Our target was the HTH gntR-type domain-containing protein: MPPKWREIADEIAAKIRCGEYVVGERLPKIEDLVRAGKGSKTTVHTAYKALEAEGLVASSRGHGTVVIERGTLATAAEREERSKLTGSSWRAGERSDSHMAGIVSAPEDVAEALEITPGQPVLRRSRTYRDEHTGAVISHSTSWIPADLAEELPELLMGKRLTGGTSIDLITRHTGRPVARRYSAMWSRITTPADAATLEIPEDTRAAVTVLTVRVVDTSGRTIEYGVDVGGPGRRWTKEEVIQ

The starting minibinder was: MLSVEELLKKIVELFKIFRNSDNGEQYYKEFRKMGLPPKTAVKITIILVKHKDKEDLSEMKEEVKKVLEEYQKQ

The predicted pose of the binder on its target:
């Protein structure tokens, strides 16, 4: 027999999937469900935490717990392409914040991707992408760039508005060498405490997150960027292709 | 108006404070507050991160000093 919190969570999830609860709709307040006899405060809270960990709802100050759209993840390369086509790296209904940039010691996977020795200096740029209406985190995006390019393009560290353009745009214009190849990978792993902090989900969450990486190589064979995107639980990558 | 020696002293002090943290962003901000131009600040930040785990700081100090001397020739 499943625990009571699971029965509550599954009932609500079913209502979300069938459209009885629509995106942007607030779930009932926990105390209202308790008053209605659905379960104890702890049981209902646990069900709501489980729904949030599955990426079906988000809690935020001032909005309660709301049904969210399972937004589409995007790599840095995909945002670059959008910027070239539309003048904006944002999807409709997205925004970004928490922009950070700095020179740090390269982690092992980054060093391998950039073909440098682990621990050598590398430029890290990061940001959080959010659903514009709910404030829920869609993904956390990090771009890793060879340090000598930061030396040549200090604006990559200066917090200049790069909206409408990307680090790849700046680098390729500076070097005169366009992108020639992208090497993409995706996989999943269980949330870590660091993921919970950056994705703004409960710290004890045990859920799958999707990791997307792109290694960007210019026409000279040089890797100029390694992009890493971590998508919140329940976020998915989707693509439509016309087959001729 | 700070001399190369005065700037180096301040930079070494910041290095000792931040070398054991993953806070490379703070170096650049501090160097900009000191009046160092963007490219100079980035060059010094790169040097400090490169030497983060080395016990002997003499090479780091020499590299930073050279960058500061080039800046002050301009």
């Amino acid at each position: 027999m499943p625990p009571k919190w699971r029965e509550i969570a599954d009932e609500i999830a079913a209502k979300i999937r069938c459209g009885e609860y629509v995106v942007g709709e607030r779930l009932p307040k926990i105390e209202d469900l308790v008053r209605a006899g659905k379960g104890s405060k702890t049981t209902v809270h646990t069900a709501y935490k489980a729904l949030e960990a599955e990426g079906l709802v988000a809690s935020s100050r001032g909005h309660g717990t709301v049904v969210i759209e399972r937004g589409t993840l995007a790599t840095a390369a995909e945002r670059e392409e959008r910027s070239k086509l539309t003048g904006s790296s944002w999807r409709a209904g997205e925004r970004s914040d928490s922009h950070m940039a700095g020179i740090v010691s390269a982690p092992e996977d980054v060093a391998e991707a950039l073909e440098i020795t682990p621990g050598q200096p590398v430029l890290r740029r990061s940001r959080t992408y959010r659903d514009e209406h709910t404030g829920a985190v869609i993904s956390h995006s990090t771009s890793w760039i060879p340090a000598d390019l930061a030396e040549e393009l200090p604006e990559l560290l200066m917090g200049k508005r790069l909206t409408g353009g990307t680090s790849i745009d700046l680098i390729t214009r500076h070097t005169g060498r366009p992108v020639a190849r992208r090497y993409s990978a995706m996989w999943s792993r269980i949330t870590t405490p660091a993921d919970a902090a950056t994705l703004e989900i409960p710290e004890d969450t045990r859920a799958a997150v999707t990791v997307l990486t792109v290694r960007v190589v210019d026409t000279s064979g040089r890797t100029i960027e390694y992009g890493v995107d971590v998508g919140g639980p329940g976020r998915r990558w989707t693509k439509e292709e016309v087959i001729q | 108006m700070l001399s190369v020696e005065e700037l180096l002293k301040k930079i070494v002090e910041l290095f000792k404070i931040f070398r054991n943290s993953d806070n490379g962003e703070q170096y650049y901000k501090e160097f900009r507050k000191m009046g160092l131009p963007p490219k100079t600040a980035v060059k010094i930040t790169i040097i400090l991160v490169k030497h983060k785990d080395k016990e002997d700081l003499s090479e780091m100090k020499e590299e930073v000093k050279k960058v500061l001397e080039e800046y002050q020739k301009q």

Every structure and binding effect here was computed, and none was measured.

## Mutant 1

When we introduced leucine in place of the binder's Lys39 and histidine in place of Val42, we saw far looser predicted binding. Both original residues, on helix 3, had touched the target's Pro154, with Val42 also nestled against its Ala150, Glu151 and Leu157. The mutant could not be placed reliably, so I can only suspect that histidine was too bulky. The starting design remained our template.

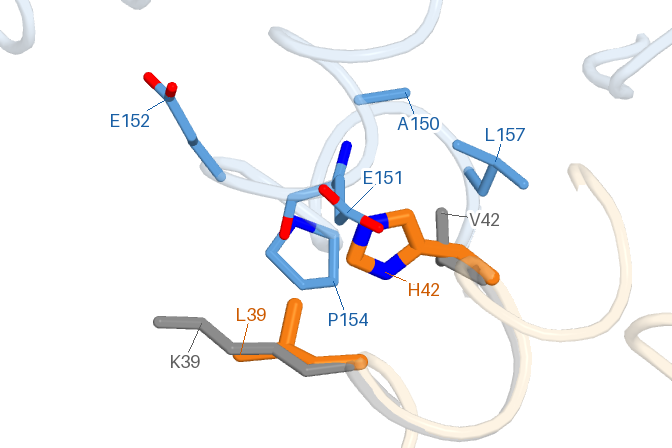
His42 and Leu39 overlaid on the earlier pose near target Pro154 and Leu157, with old side chains gray, new ones orange and target residues blue. In every panel, a dashed line is a polar contact in that particular model; a bond that most other predictions lack is treated as absent in the text.

## Mutant 2

As for isoleucine in place of Lys39 and glutamate in place of Val42, the binder ended up far worse in the prediction. Again, no trustworthy pose emerged. Burying a charge beside the target's Glu151 could have been costly, though either change might have been responsible.

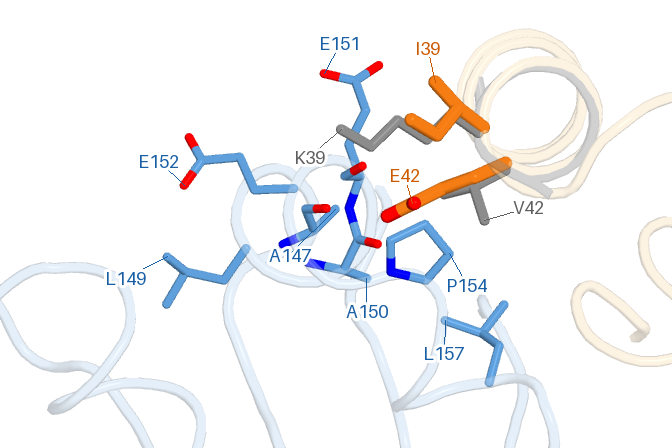
Glu42 and Ile39 overlaid on the earlier pose near target Glu151 and Pro154.

## Mutant 3

Carrying glutamine in place of Pro38, the binder was predicted to bind far worse than the template. This helix 3 position still met the target's Pro154, but binder Lys39 no longer did, and Asp22 lost its salt bridge to target Arg124. Perhaps the rigid proline had helped seat the binder.

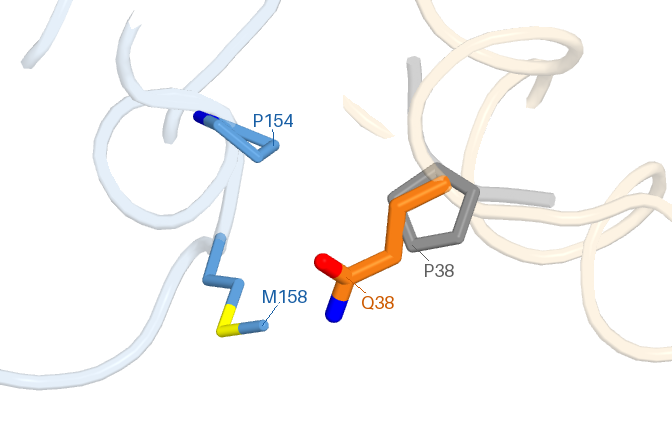
Glutamine in place of Pro38, with target Pro154 and Met158.

## Mutant 4

Our model estimated that arginine in place of Lys50 left binding essentially unchanged. Both long, positive side chains reached from helix 3 to the target's Pro121, which may explain the tolerance. Binder Ile46 slipped away from target Glu151 at no apparent cost.

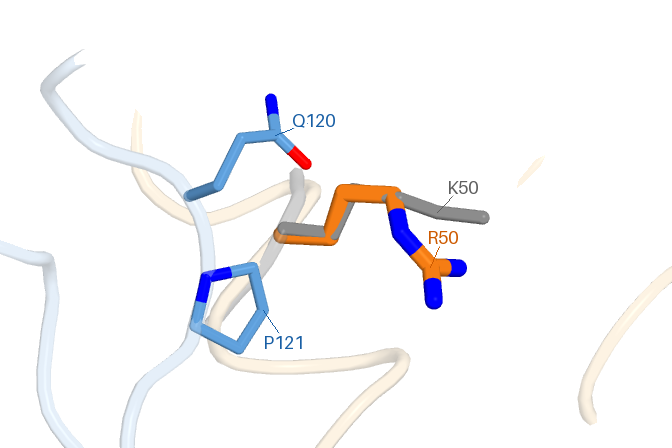
Arginine in place of Lys50, with target Gln120 and Pro121.

## Mutant 5

The way I read the prediction, alanine in place of Asp22 with leucine in place of Val42 was a large loss for binding. Alanine removed the loop charge that had paired with target Arg124, and leucine may have overfilled valine's niche. Without a dependable pose, both explanations remained guesses.

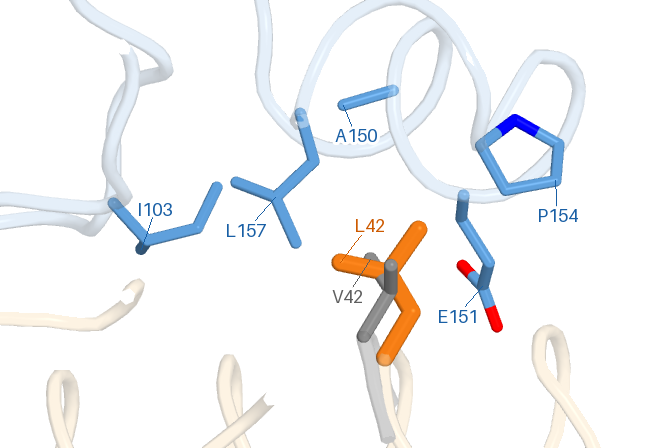
Leucine in place of Val42, with target Ala150, Glu151, Pro154 and Leu157.

## Mutant 6

When we put methionine in place of Glu25, predicted binding held steady. This helix 2 residue kept target Ala101 and traded Gly102 for the greasier Leu157 and Met158. Meanwhile, the binder's Asp22 salt bridge disappeared, possibly cancelling a hydrophobic gain.

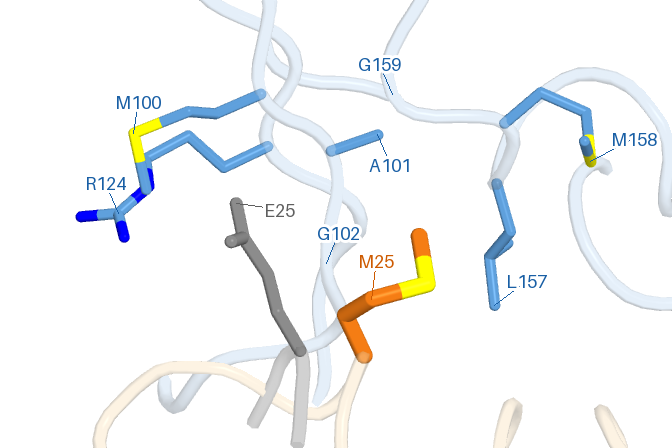
Methionine in place of Glu25, with target Ala101, Leu157 and Met158.

## Mutant 7

With glycine in place of Pro38 and alanine in place of Val42, modelled binding ended up about as before. Both smaller residues only grazed the target helix around Pro154, and the salt bridge was lost. New contacts, from binder Tyr28 to target Pro154 and binder Lys39 to target Glu152, may have compensated.

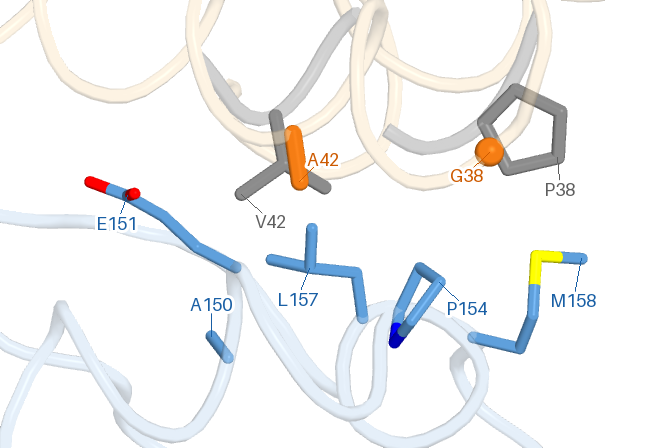
Glycine and alanine in place of Pro38 and Val42, around target Pro154.

## Mutant 8

Carrying phenylalanine in place of Tyr28, the binder was expected to bind better than the template. On helix 2, tyrosine had rested against target Leu157, while phenylalanine reached Met158 too. Shedding the hydroxyl plausibly suited that nonpolar patch, although binder Ile46 lost touch with target Glu151. This mutant became the template.

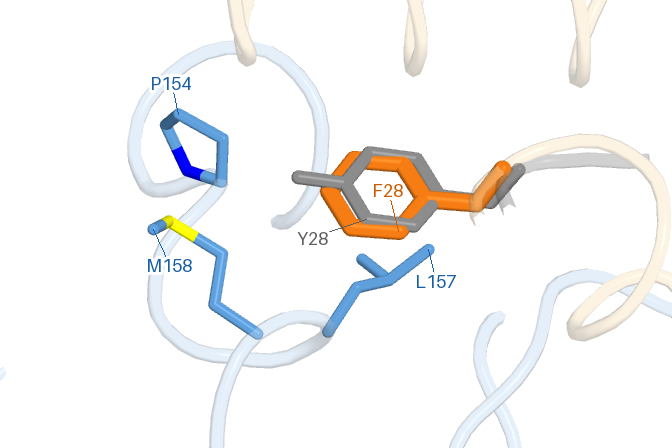
Phenylalanine in place of Tyr28, with target Leu157 and Met158.

## Mutant 9

Our model estimated that glutamate in place of Asp22 with isoleucine in place of Pro38 sharply diminished binding. Glutamate kept the charge but lost the bridge to target Arg124, merely brushing Val104. Proline had touched target Pro154 and Met158 in this template. Isoleucine kept only Pro154, from which binder Lys39 and Val42 withdrew, suggesting that extra bulk had unseated helix 3.

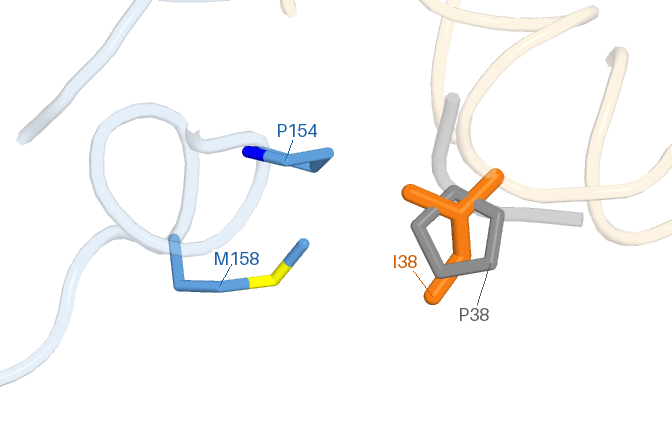
Isoleucine in place of Pro38, with target Pro154 and Met158.

## Mutant 10

As I saw it, alanine in place of Phe28 was a predicted loss for binding. The ring had covered target Leu157 and Met158, whereas alanine made no lasting contact, presumably being too short. The backbone hydrogen bond between binder Gly24 and target Ile103 also vanished.

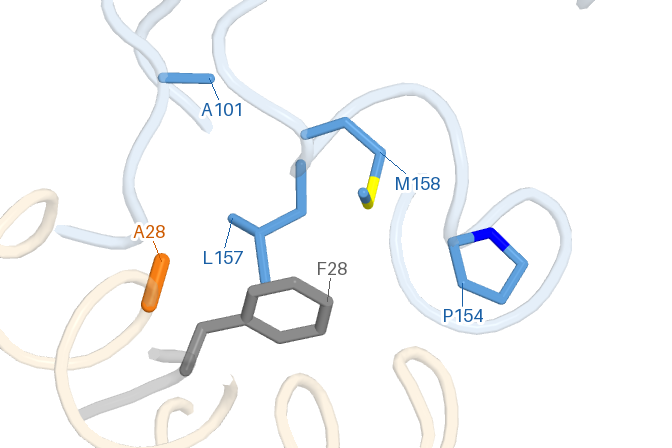
Alanine in place of Phe28, with target Leu157 and Met158.

## Mutant 11

When we introduced leucine in place of Asp22 and valine in place of Phe28, we saw looser computed binding. Valine still reached target Leu157 and Met158, but leucine gave up Arg124 and found no stable partner. The missing charge, the missing ring or both could have mattered.

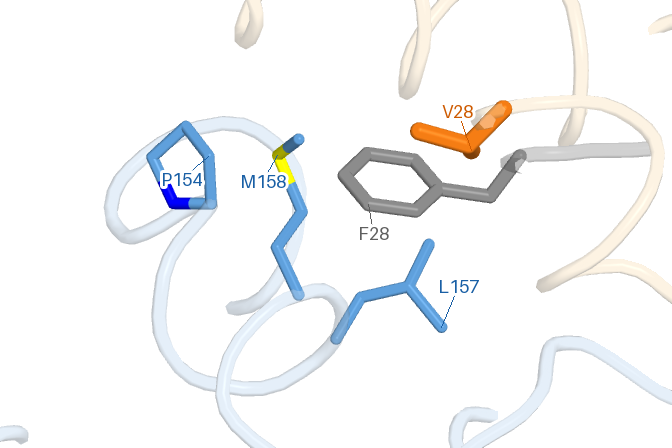
Valine in place of Phe28, with target Leu157 and Met158.

## Mutant 12

As for glycine in place of Pro38 alone, the binder ended up with weaker predicted binding. Where proline had leaned on target Pro154 and Met158, glycine scarcely reached Pro154. I suspect that both the ring's surface and its stiffness had been useful.

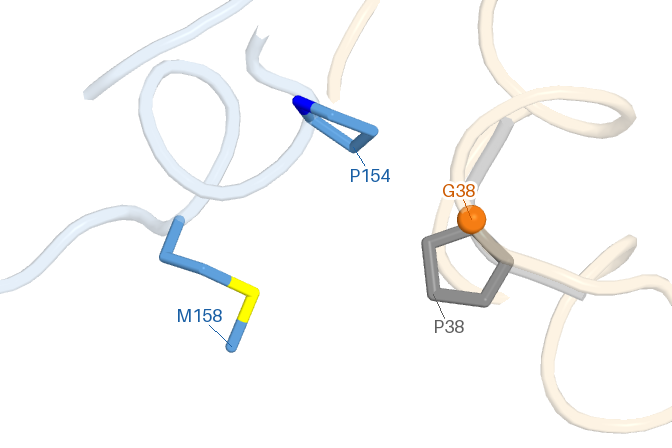
Glycine in place of Pro38, with target Pro154 and Met158.

## Mutant 13

Carrying phenylalanine in place of Gln26 and glycine in place of Pro38, the binder was modelled as binding worse than the template. Position 26, on helix 2, had no persistent target contact before or after, and glycine again only skimmed target Pro154. Binder Glu25 gained a hydrogen bond to the backbone of target Gly159, while binder Gly24 lost its bond to Ile103. Judging from the previous mutant, glycine could have accounted for the decline.

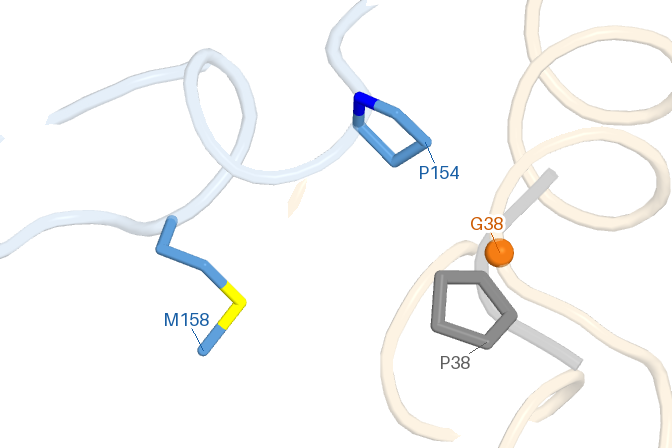
Glycine in place of Pro38, beside target Pro154 and Met158.

## Mutant 14

Our model estimated that threonine in place of Gly24 with alanine in place of Val42 diminished binding. Threonine, on helix 2, kept a hydrogen bond to the backbone of target Ile103 and also pressed against that residue. Alanine, however, hardly reached valine's former partners, which may have outweighed the added contact.

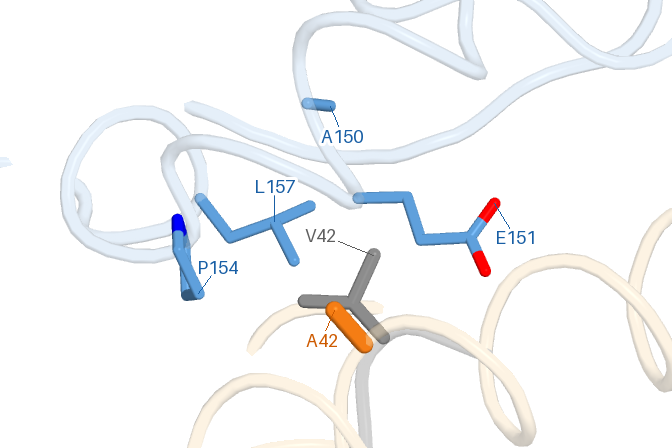
Alanine in place of Val42, with target Ala150, Glu151, Pro154 and Leu157.

## Mutant 15

The way I saw it, tyrosine in place of Phe28 with serine in place of Thr45 was a predicted gain for binding. The restored tyrosine kept target Leu157 but let go of Met158. Serine, on helix 3, lay against target Ile103 as threonine had. Binder Val49 picked up target Ser105, and binder Gly24 lost its backbone hydrogen bond. These contacts did not readily explain the gain, though a smaller side chain may have let the helix settle better. This mutant became the template.

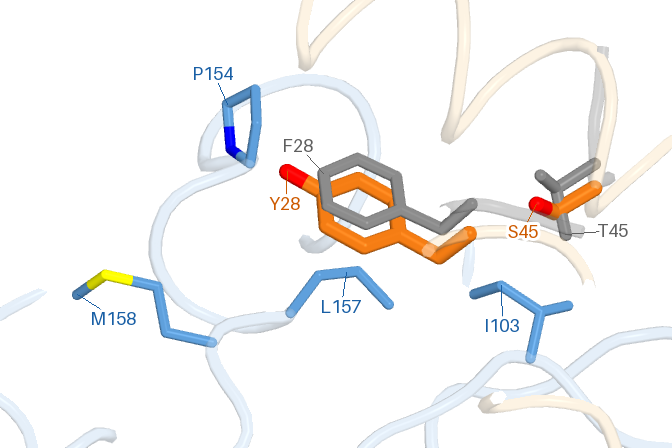
Tyrosine and serine in place of Phe28 and Thr45, with target Ile103, Leu157 and Met158.

## Mutant 16

When we introduced threonine in place of Gly24 and alanine in place of Val42 on this template, predicted binding loosened. Where glycine had made only glancing contact, threonine met target Gly102 and Ile103 and hydrogen-bonded to the latter's backbone. But alanine retained only target Pro154, and binder Lys39, Ser45 and Val49 each lost a partner, hinting that helix 3 had shifted.

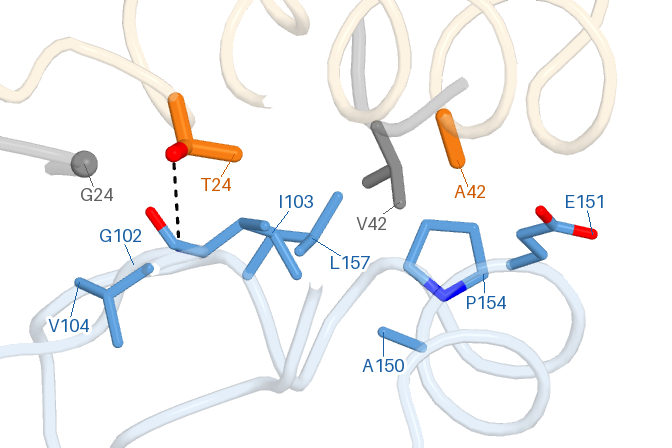
Threonine and alanine in place of Gly24 and Val42, with target Gly102, Ile103 and Pro154.

## Mutant 17

As for methionine in place of Glu25 and alanine in place of Val42, expected binding ended up about level with the template. Glutamate had touched target Met100, while methionine also spread over Ala101, Gly102, Val104 and Arg124. That may have offset alanine's faint contact with the target helix. Neither change was kept.

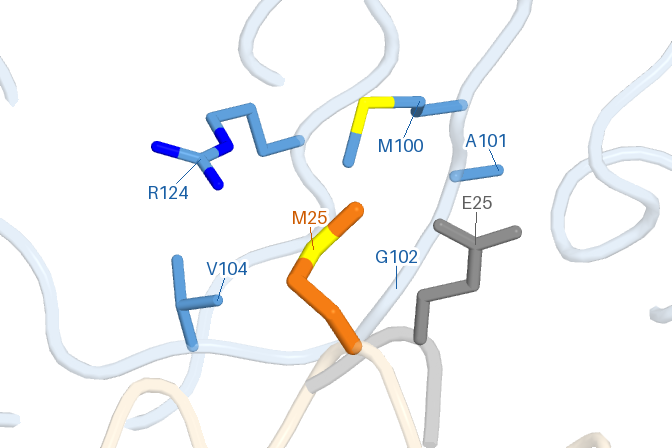
Methionine in place of Glu25, with target Met100, Val104 and Arg124.

## The final design

The best design was mutant 15: MLSVEELLKKIVELFKIFRNSDNGEQYYKEFRKMGLPPKTAVKISIILVKHKDKEDLSEMKEEVKKVLEEYQKQ

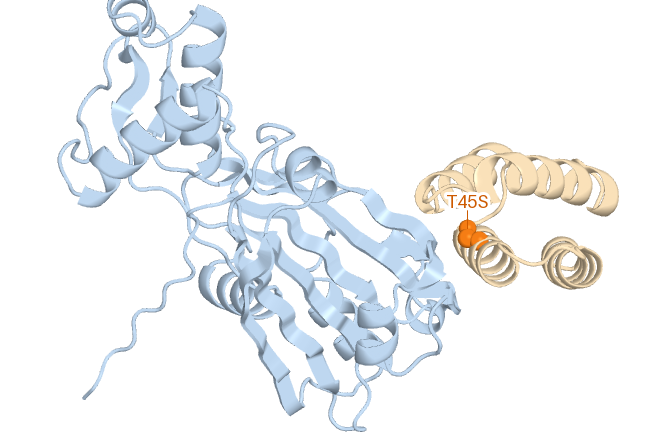
The final complex, with the target pale blue, the binder pale orange and the side chain that differs from the start as orange spheres.

It was predicted to bind far better than the starting design. Because position 28 had returned to tyrosine, the only net change was serine in place of Thr45, which therefore earned the credit.

So what did this target want? The predictions favored a binder whose helix 3 spanned the target's Ile103 strand and its helical surface around Pro154. They favored small serine at binder position 45, compact valine at 42 and proline at 38, with nonpolar Ile46 and Val49 in support, though those two were never varied. Position 28 did best with an aromatic ring against target Leu157. Asp22 seemed worth keeping opposite target Arg124, although some mutants lost that bridge without a net penalty. Binder positions 25 and 50 were more forgiving, accepting methionine and arginine respectively.

The predictions argued against glutamine or isoleucine at 38, and usually glycine too. They also disfavored larger or charged residues at 42, and threonine at 24, with the caution that these were only ever tried alongside another change. Alanine at 42 was at best tolerated, and added contacts elsewhere never turned it into a predicted gain.